Engineering an antibody Fv against a Streptomyces YbjN domain protein

The target was a YbjN domain-containing protein from Streptomyces. Its binding site combined a helix, bearing both acidic and hydrophobic side chains, with neighbouring loops, one of them rich in proline.

Target sequence: MPQNPTVLAQGLLNRMGLGAAGAELDAGSPVTLAVGGDRLITIMRVEDTLVLGAAFADHDGEALLREAAPQLQEIVENTPLPAAFAAGSLVLDTDSRPPRLGGHLDPEAVTTSEDVAEALGFLINLLDHTSTQLAPARHDPGRAV

Starting Fv: VH: EVQLVESGGGLIQPGGSLRLSCVVSGFPVSFYSMSWIRQAPGKGLEWVSVIRTSGSTYYADSVKGRFTISRDSSQNTLYLQMNSLRAEDTAVYYCARRPRGFDAWGQGTLVTVSS VL: DIQMTQSPSPLSASVGDRVTITCQASQDISNKLNWYQQKPGKAPKLLIHDASKLHAGVPSRFSGSGSGTDFTFTISSLQPEDIATYYCQQYYDRPWTFGGGTKVEIK

In silico complex, binder last:
């Protein structure tokens, strides 16, 4: 039984302490949130599905994601997607402003806001992997001094 | 090559403690929901615990309060801390990842709880 | 907890036979059901996810169907290497539960 995507997204926003932002999803507008000071999270309803996005919030993070793009593309192409994502929907888009990772959720796979949180967690953890494993020199400001 | 390797099993007396480790390779441990699943000798499969990509943890009622699942991304390792062990905890313990079902499993590590 | 009841158990069949295993959930679980194969001394191996979706690399003689409470797993032509125990598993709600298993033997 597919769940109402607005209800699922509202549940996620409530878990994050951001319940007021749900009104934008009802109006068909994307919700963009700053998380952890250096991440942008985008939630958008498209018809009966949710589209999630994750990006670095600053110019250095944008450059990092572009620099790691070949390795990230390898991961995107060769890594099984978590169940919440529609098959083949994970996209690394370095042409967008800012560059981002994103994907469409599968409305038959996503039954609770926890499923949405798991999908978002994967995107955030892939960004963290980028900053800590794919380009670690830029994430160590003590070296860059 | 996706690989999961459990260790830390052994013979322990009731009330004892063990920590199981699952070293993964071929993917970062944080990318997927990671679970412990156990199988008593000659019996079926029983889900024990999960740590989700968000970091949230959940437990079967039979182990809640006694077992703690965790992960260490820097060592690419999943852990199960088992305290207050009982005879009914005797089983082979598998770690497994779950993108769409449990698509990769370790070989298992045997835990025997006996006087 | 959601109970998963498998039948038959055990099952004997000849090479080339069509083998059918059923799994019944104690409540509606939509299509949130997986099938696993386990050979003696080995870890389980995923065959079918989401009731009917064949996992990558799994031979096409394996199939699954159903939704709601009643699910079917089929081997269209049993091969000697298919001797194993087969488990269904629901992931609709925690705790995630497995069926009791169906041991398939060659007679």
């Amino acid at each position: 039984m597919p769940q109402n995507p607005t209800v699922l997204a509202q549940g996620l926003l409530n878990r994050m302490g951001l319940g007021a932002a749900g009104a934008e999803l009802d109006a068909g507008s994307p919700v963009t949130l700053a998380v952890g000071g250096d991440r942008l999270i985008t939630i958008m309803r498209v018809e009966d599905t949710l589209v999630l996005g994750a990006a670095f919030a600053d110019h250095d993070g944008e450059a990092l994601l572009r620099e790691a793009a070949p390795q990230l593309q390898e991961i995107v192409e060769n890594t099984p997607l978590p169940a919440a994502f529609a098959a083949g929907s994970l996209v690394l888009d370095t042409d967008s402003r800012p560059p981002r990772l994103g994907g469409h959720l599968d409305p038959e796979a996503v039954t609770t806001s926890e499923d949405v949180a798991e999908a978002l967690g994967f995107l955030i953890n892939l960004l963290d992997h980028t900053s800590t494993q794919l380009a670690p020199a830029r994430h160590d400001p003590g070296r860059a001094v | 090559e996706v690989q999961l390797v459990e260790s830390g099993g052994g013979l322990i007396q009731p009330g004892g403690s063990l920590r199981l480790s699952c070293v993964v390779s071929g993917f970062p441990v944080s990318f997927y929901s990671m679970s412990w699943i156990r199988q008593a000798p000659g019996k079926g499969l029983e889900w024990v615990s999960v740590i989700r990509t968000s970091g949230s943890t959940y437990y079967a009622d039979s182990v809640k309060g006694r077992f703690t699942i965790s992960r260490d991304s820097s060592q690419n390792t999943l852990y199960l801390q088992m305290n207050s062990l009982r005879a009914e905890d005797t089983a082979v313990y598998y770690c497994a990842r779950r993108p769409r079902g449990f698509d990769a499993w370790g070989q298992g590590t045997l835990v025997t709880v006996s006087s | 907890d959601i109970q998963m009841t498998q039948s038959p158990s055990p099952l004997s069949a000849s090479v080339g036979d069509r083998v059918t295993i059923t799994c019944q959930a104690s409540q509606d679980i939509s299509n949130k059901l997986n099938w696993y194969q386990q050979k003696p001394g080995k870890a389980p191996k995923l065959l079918i996810h989401d009731a009917s979706k064949l996992h990558a690399g799994v031979p096409s003689r394996f199939s699954g169907s159903g939704s709601g409470t009643d699910f079917t797993f089929t081997i269209s032509s049993l091969q000697p290497e298919d001797i194993a125990t087969y488990y269904c598993q629901q992931y609709y709600d925690r705790p995630w539960t497995f069926g009791g298993g169906t041991k398939v033997e060659i007679k």

Binder residues are marked VH or VL, and unmarked residues belong to the target. Numbering runs sequentially along each chain and follows no antibody scheme. Every structure and binding outcome here was computed, and none was measured.

In the starting model, CDR-H1 spanned helix and loop, with VH F31 against F122, L126 and H129, and VH Y32 against T79 and P80. VH R52 and VL R94 met the helix's acidic end, while CDR-H3 hydrogen-bonded to the backbone at A83 and F85. Each candidate was compared with the parent sequence, meaning the best design up to that point.

1. Taken alone, VH F31K was predicted to bind far less tightly than the parent sequence. The phenylalanine in CDR-H1 had rested against F122, L126 and H129, whereas the lysine candidate could not be placed reliably. A flexible, charged side chain was probably a poor replacement for a ring on this largely nonpolar patch.

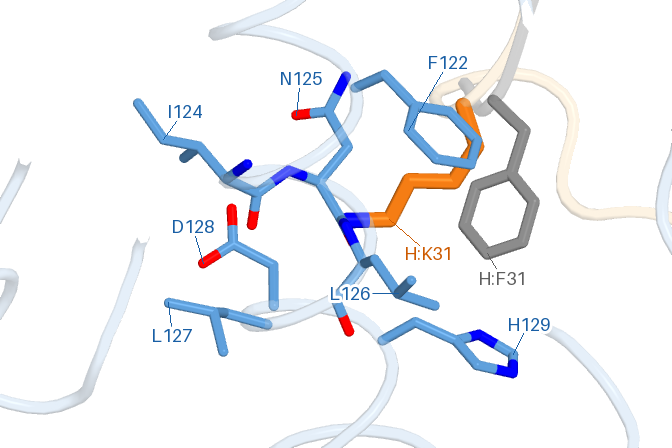
VH F31K is laid onto the parent's pose near target F122, L126 and H129, with the old side chain gray, the new one orange and target residues blue. Here and below, any dashes link polar atoms that lie close in one sampled model; the description keeps to bonds found in a majority of the models.

2. Benchmarked against the parent sequence, VH P99F ranked far lower for predicted binding. This CDR-H3 proline had touched P80 and shared a backbone hydrogen bond with A83. Phenylalanine gave no dependable model, perhaps because it added bulk while removing proline's restraint on the loop.

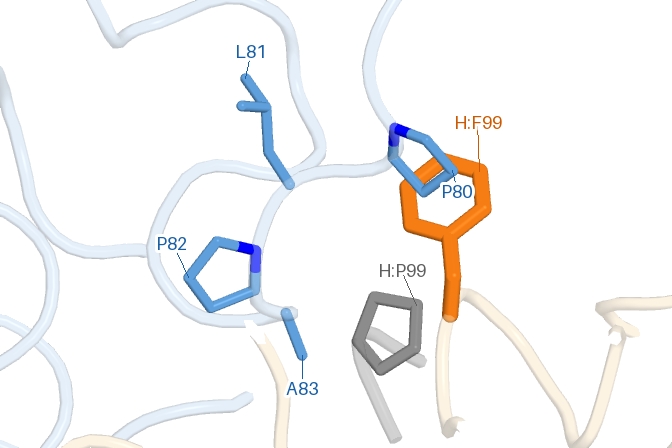
VH P99F is shown beside target P80, L81, P82 and A83.

3. Introducing VH T53Y + VH S54D gave much looser computed binding. In CDR-H2, the threonine had fitted against E118 and G121 and hydrogen-bonded with E118 and N125, while the serine had only grazed A117. No convincing complex emerged. Tyrosine may have been too large, or aspartate repelled by nearby acidic residues, but the effects could not be separated.

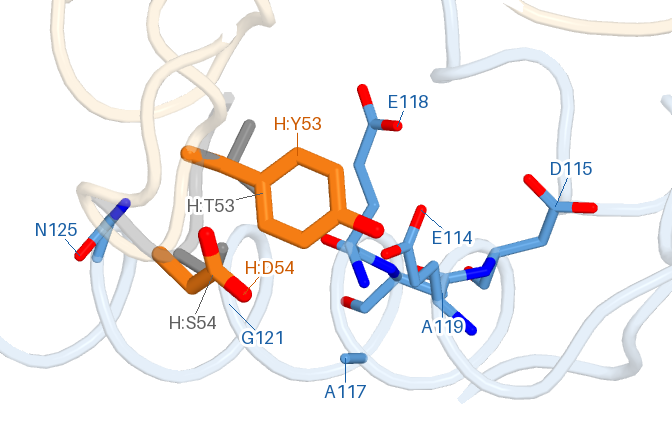
VH T53Y + VH S54D is laid onto the parent's pose near target A117, E118, G121 and N125.

4. With VL N31S in place, the binder was expected to hold the target about as well as before. Neither residue at this CDR-L1 position made a lasting contact. Neighbouring VL K32 gained a hydrogen bond to the A109 backbone without evident benefit, and the parent sequence was retained.

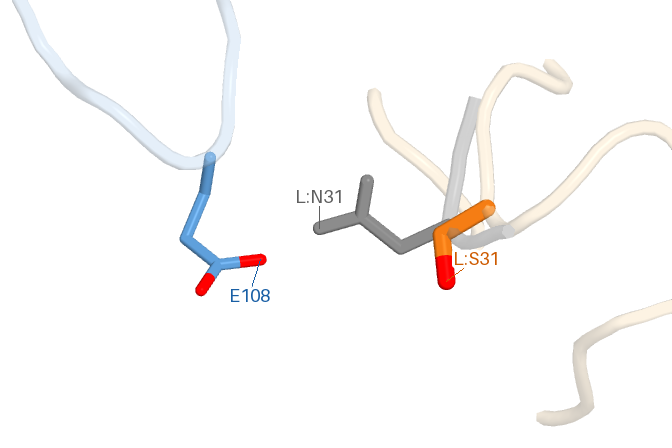
VL N31S is shown with target E108.

5. For VH S33G, the modelled interface bound worse. Serine and glycine at this CDR-H1 position both merely brushed E118, so the contacts did not explain the decline. Glycine may have made the loop more flexible, and serine was kept.

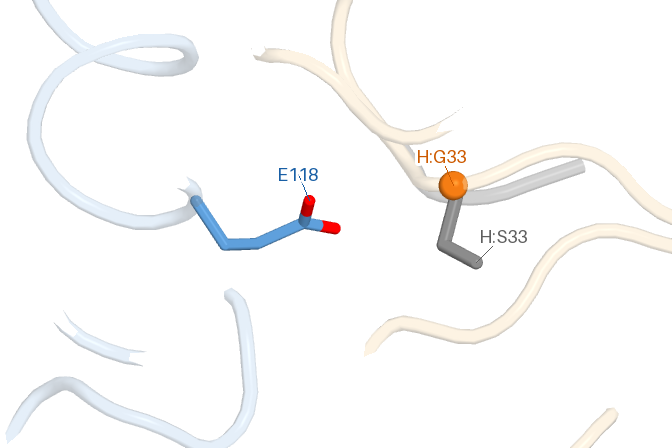
VH S33G is shown beside target E118.

6. On its own, VH S30Q was predicted to bind far less tightly than the parent sequence. The CDR-H1 serine had lain against N125 and hydrogen-bonded to it through its own backbone. With glutamine the binding geometry became uncertain, suggesting that this close approach to the helix did not accommodate the longer side chain.

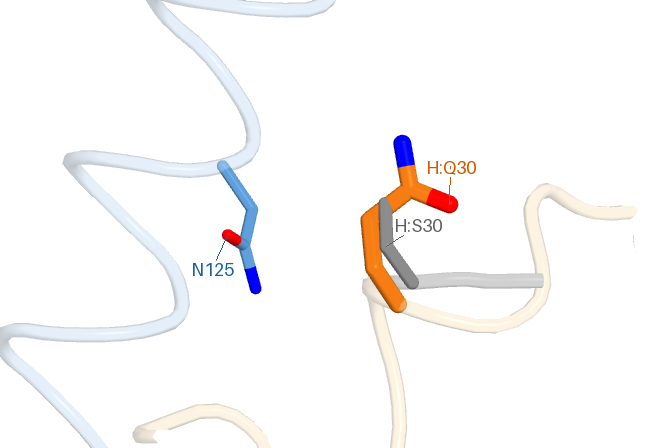
VH S30Q is shown beside target N125.

7. Compared with the parent sequence, VH Y32L ranked higher for predicted binding. The CDR-H1 tyrosine had contacted T79 and P80 and hydrogen-bonded to the P80 backbone. Leucine gave up that bond and settled against P80 and P82, while VH R97 gained contact with P80. A compact aliphatic group apparently suited the nonpolar proline rings, and this candidate became the parent sequence.

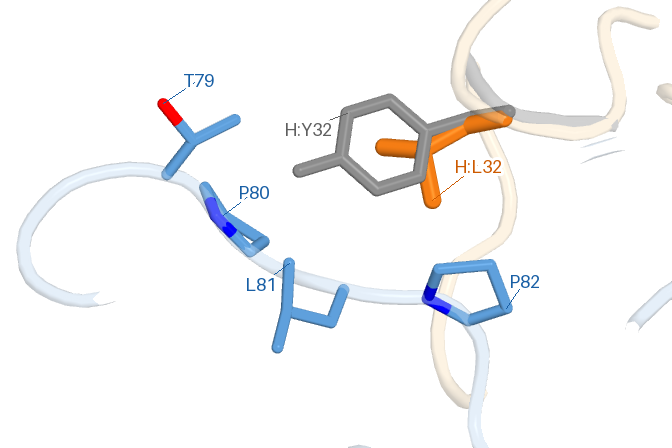
VH Y32L is shown with target T79, P80, L81 and P82.

8. Introducing VH S54T gave tighter computed binding. Both side chains at this CDR-H2 position rested on A117. Elsewhere, VH S33 gained a hydrogen bond to E118, and VH R52 lost a salt bridge it had made with D115. Threonine's extra methyl group may have improved the fit against alanine or subtly reseated the loops. The substitution was carried forward alongside VH Y32L.

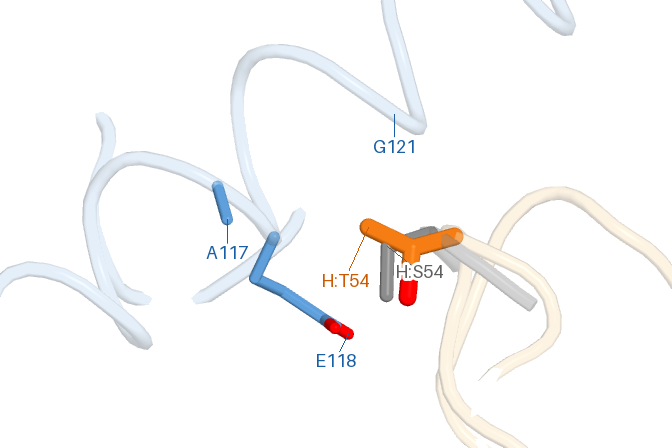
VH S54T is shown with target A117, E118 and G121.

9. With VH R97Y in place, the binder was expected to engage the target far worse. The arginine at the base of CDR-H3 had contacted P80, and the tyrosine candidate found no trustworthy orientation. A rigid ring may have been unable to occupy the space taken by arginine's flexible chain.

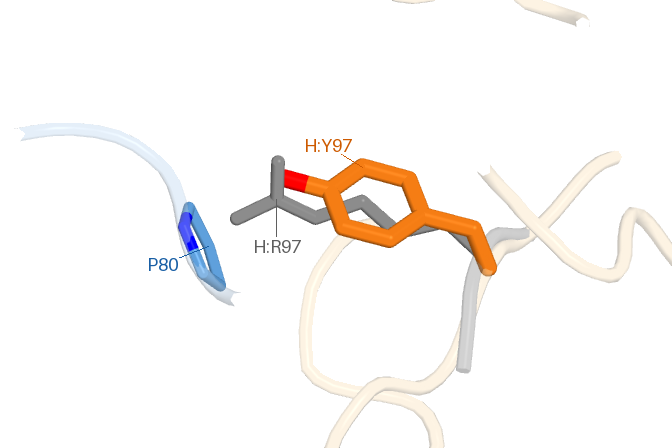
VH R97Y is laid onto the parent's pose beside target P80.

10. For VH L32I, the modelled interface bound worse. In the current parent sequence, leucine lay against L81 and P82, whereas isoleucine only skimmed P80, L81 and E118. Because the two are isomers, the result pointed to shape: branching nearer the backbone probably kept isoleucine from fitting the target loop as closely.

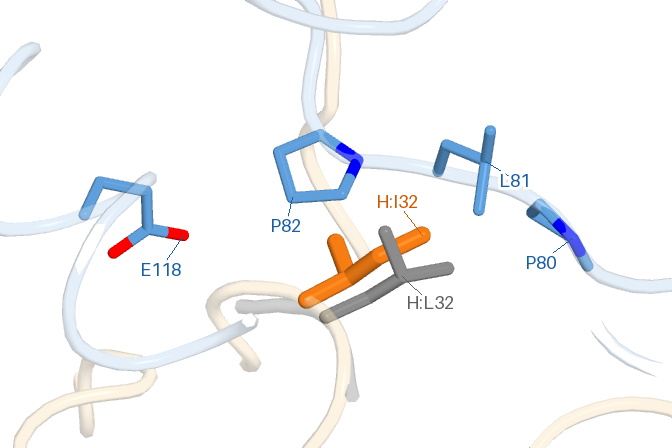
VH L32I is shown with target P80, L81, P82 and E118.

11. Taken alone, the reversion VH L32Y was predicted to bind less tightly than the parent sequence. Tyrosine exchanged leucine's packing against L81 and P82 for contact with P80 and a hydrogen bond to its backbone. VH P99 and VH R100 regained hydrogen bonds to the backbones of A83 and F85, respectively, while VH R52 lost packing against E114. The added hydrogen bonds apparently did not repay the lost packing, and leucine stayed.

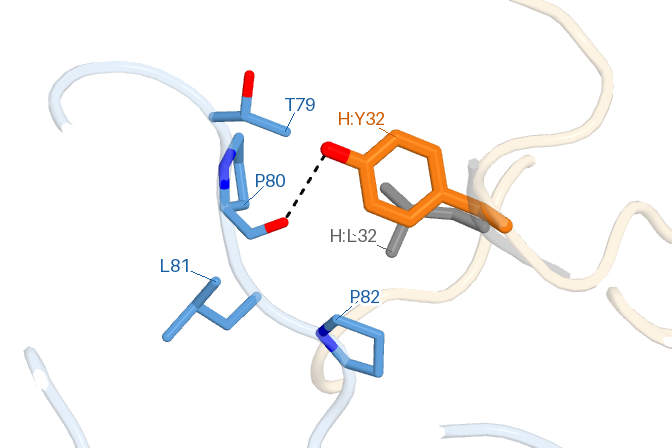
VH L32Y is shown with target T79, P80, L81 and P82.

12. Benchmarked against the parent sequence, VH L32I + VH R100T ranked far lower for predicted binding. Leucine had contacted L81 and P82, and the CDR-H3 arginine had lain against A83 and hydrogen-bonded to its backbone. The candidate's own contacts could not be assigned reliably. Since VH L32I alone had cost less, replacing the arginine probably added to the damage, perhaps because threonine lacked its reach.

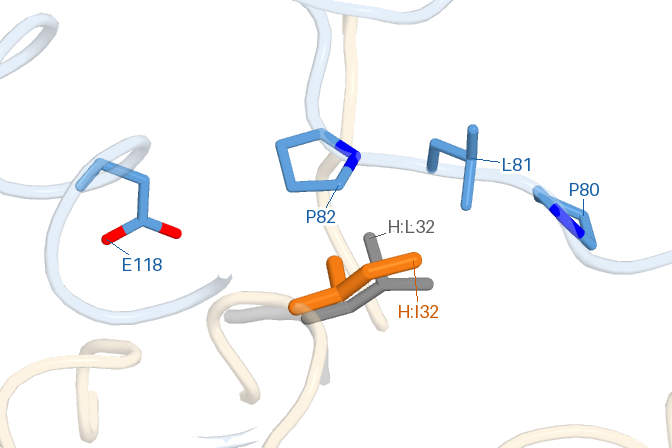
VH L32I, one substitution of the pair, is shown with target P80, L81, P82 and E118.

13. Introducing VH R98Y + VL Y92F gave tighter computed binding. Neither position, in CDR-H3 and CDR-L3 respectively, touched the target consistently before or after. However, VH P99 recovered its backbone hydrogen bond with A83, and VL K32 came to rest against T111. An indirect effect on loop conformation was plausible, although neither substitution could be credited separately. Both entered the parent sequence.

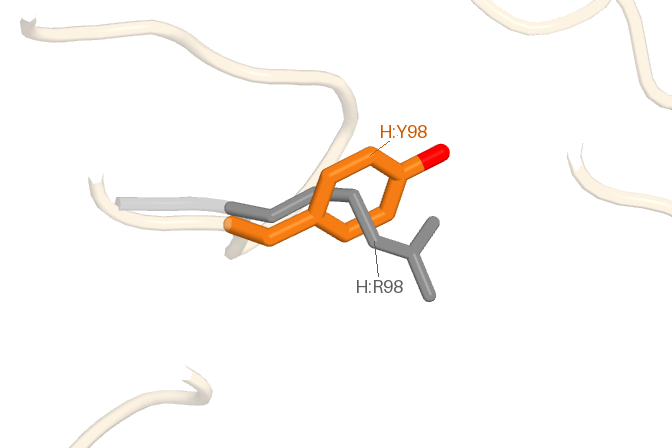
VH R98Y is shown with no target residue near enough to be drawn.

14. With VH F31D in place, the binder was expected to hold the target far worse. Phenylalanine by now contacted I75, F122, N125, L126 and H129. Aspartate instead formed a salt bridge with R15, and the Fv sat differently on the target. Together with the lysine result, this suggested that a charge of either sign could not stand in for the ring's packing.

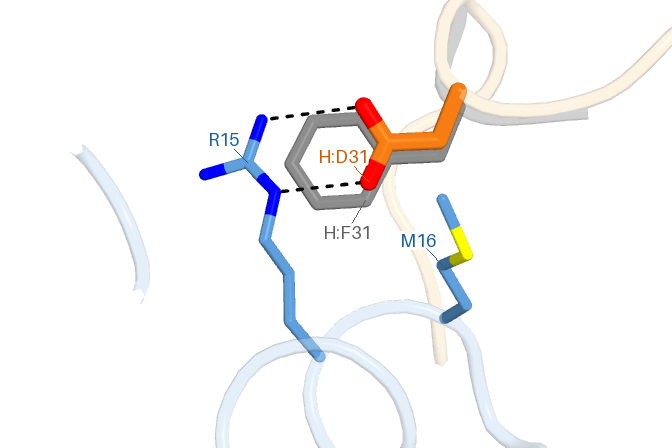
VH F31D is shown near target R15 and M16, with the parent laid onto the new pose.

15. For VH L32F + VH S33T, the modelled interface bound worse. Phenylalanine kept leucine's contacts with L81 and P82 and added P80, while threonine preserved serine's hydrogen bonds to E118. The losses lay elsewhere, as VH F31 parted from I75 and VL K32 from T111. Extra bulk in CDR-H1 may have shifted the Fv, but either substitution could have been responsible.

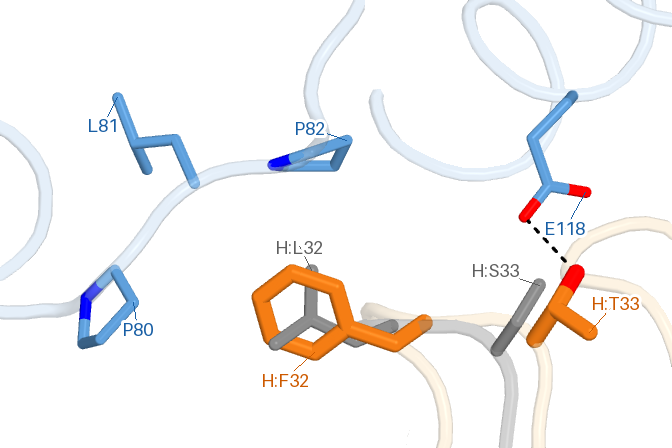
VH L32F + VH S33T is shown with target P80, L81, P82 and E118.

16. Tried alone on the current parent sequence, VH P99F was predicted to bind far less tightly. Proline had again provided contact with P80 and a backbone hydrogen bond to A83, and phenylalanine again left the complex poorly defined. The intervening substitutions, even at adjacent VH position 98, had apparently done nothing to accommodate it.

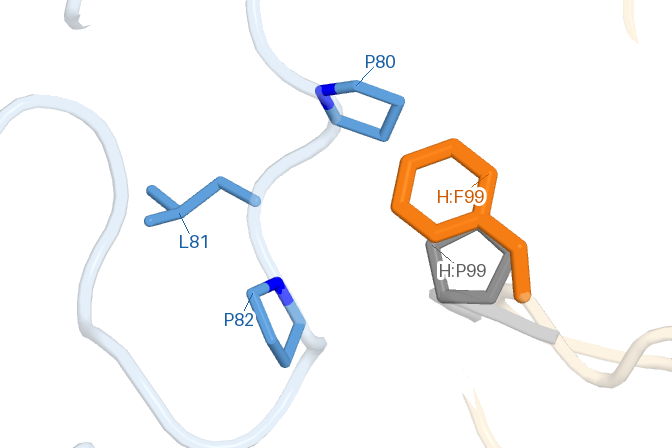
VH P99F is shown beside target P80, L81 and P82.

17. Compared with the parent sequence, VH L32K ranked far lower for predicted binding. Leucine had covered L81 and P82, whereas lysine yielded no credible arrangement of the complex. Burying its charge against those nonpolar side chains was probably too costly.

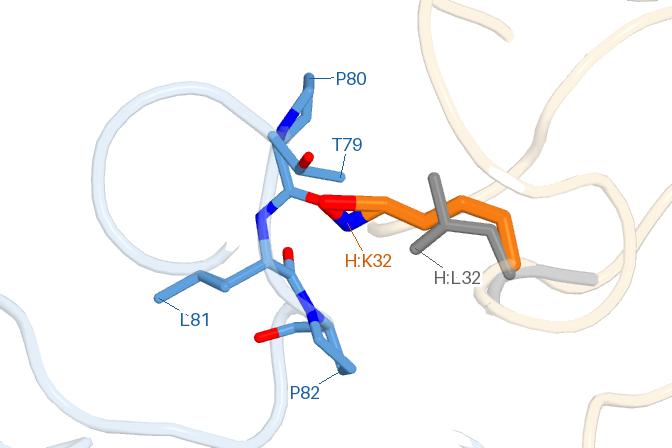
VH L32K is shown with target T79, P80, L81 and P82.

The best design overall was candidate 13, which carried VH Y32L + VH S54T + VH R98Y + VL Y92F. It ranked far above the starting Fv for predicted binding, and its interface was modelled with confidence.

Final Fv: VH: EVQLVESGGGLIQPGGSLRLSCVVSGFPVSFLSMSWIRQAPGKGLEWVSVIRTTGSTYYADSVKGRFTISRDSSQNTLYLQMNSLRAEDTAVYYCARYPRGFDAWGQGTLVTVSS VL: DIQMTQSPSPLSASVGDRVTITCQASQDISNKLNWYQQKPGKAPKLLIHDASKLHAGVPSRFSGSGSGTDFTFTISSLQPEDIATYYCQQYFDRPWTFGGGTKVEIK

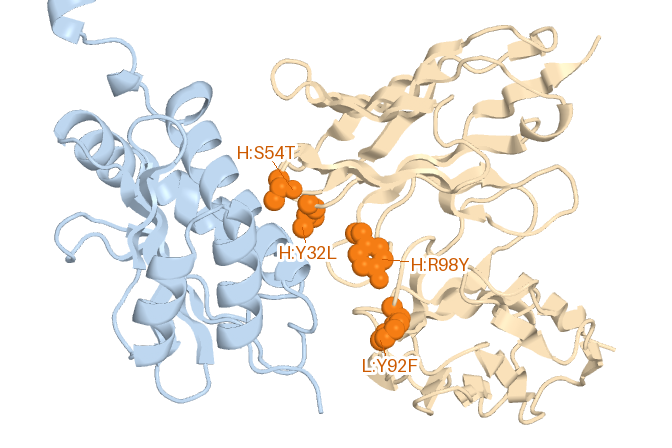
The whole final complex is shown with the target pale blue, the binder pale orange and the side chains that differ from the start as orange spheres.

Against this target, the predictions favored a hydrophobic centre in CDR-H1. Phenylalanine at VH position 31 covered the patch around F122, L126 and H129, and leucine at VH position 32 fitted L81 and P82 better than isoleucine or tyrosine did. Along the helix they favored small polar residues, with VH S30 at N125, VH S33 and VH T53 at E118, and VH T54 against A117. VH R52 and VL R94 supplied positive charge to the acidic patch of E114 and E118, although neither was varied. At the target loop, the preferred design kept VH R97 and VH P99 against P80, and VH P99 and VH R100 bonded to the A83 backbone. The pair VH Y98 and VL F92 appeared to help indirectly.

The predictions argued against charge at VH positions 31 and 32, glutamine at VH position 30, glycine at VH position 33, and the aromatic replacements tried at VH positions 97 and 99. Substitutions that disturbed VH T53 or VH R100 also fared poorly, though they were tested only in pairs. Overall, the models rewarded well-shaped nonpolar packing more consistently than additional hydrogen bonds.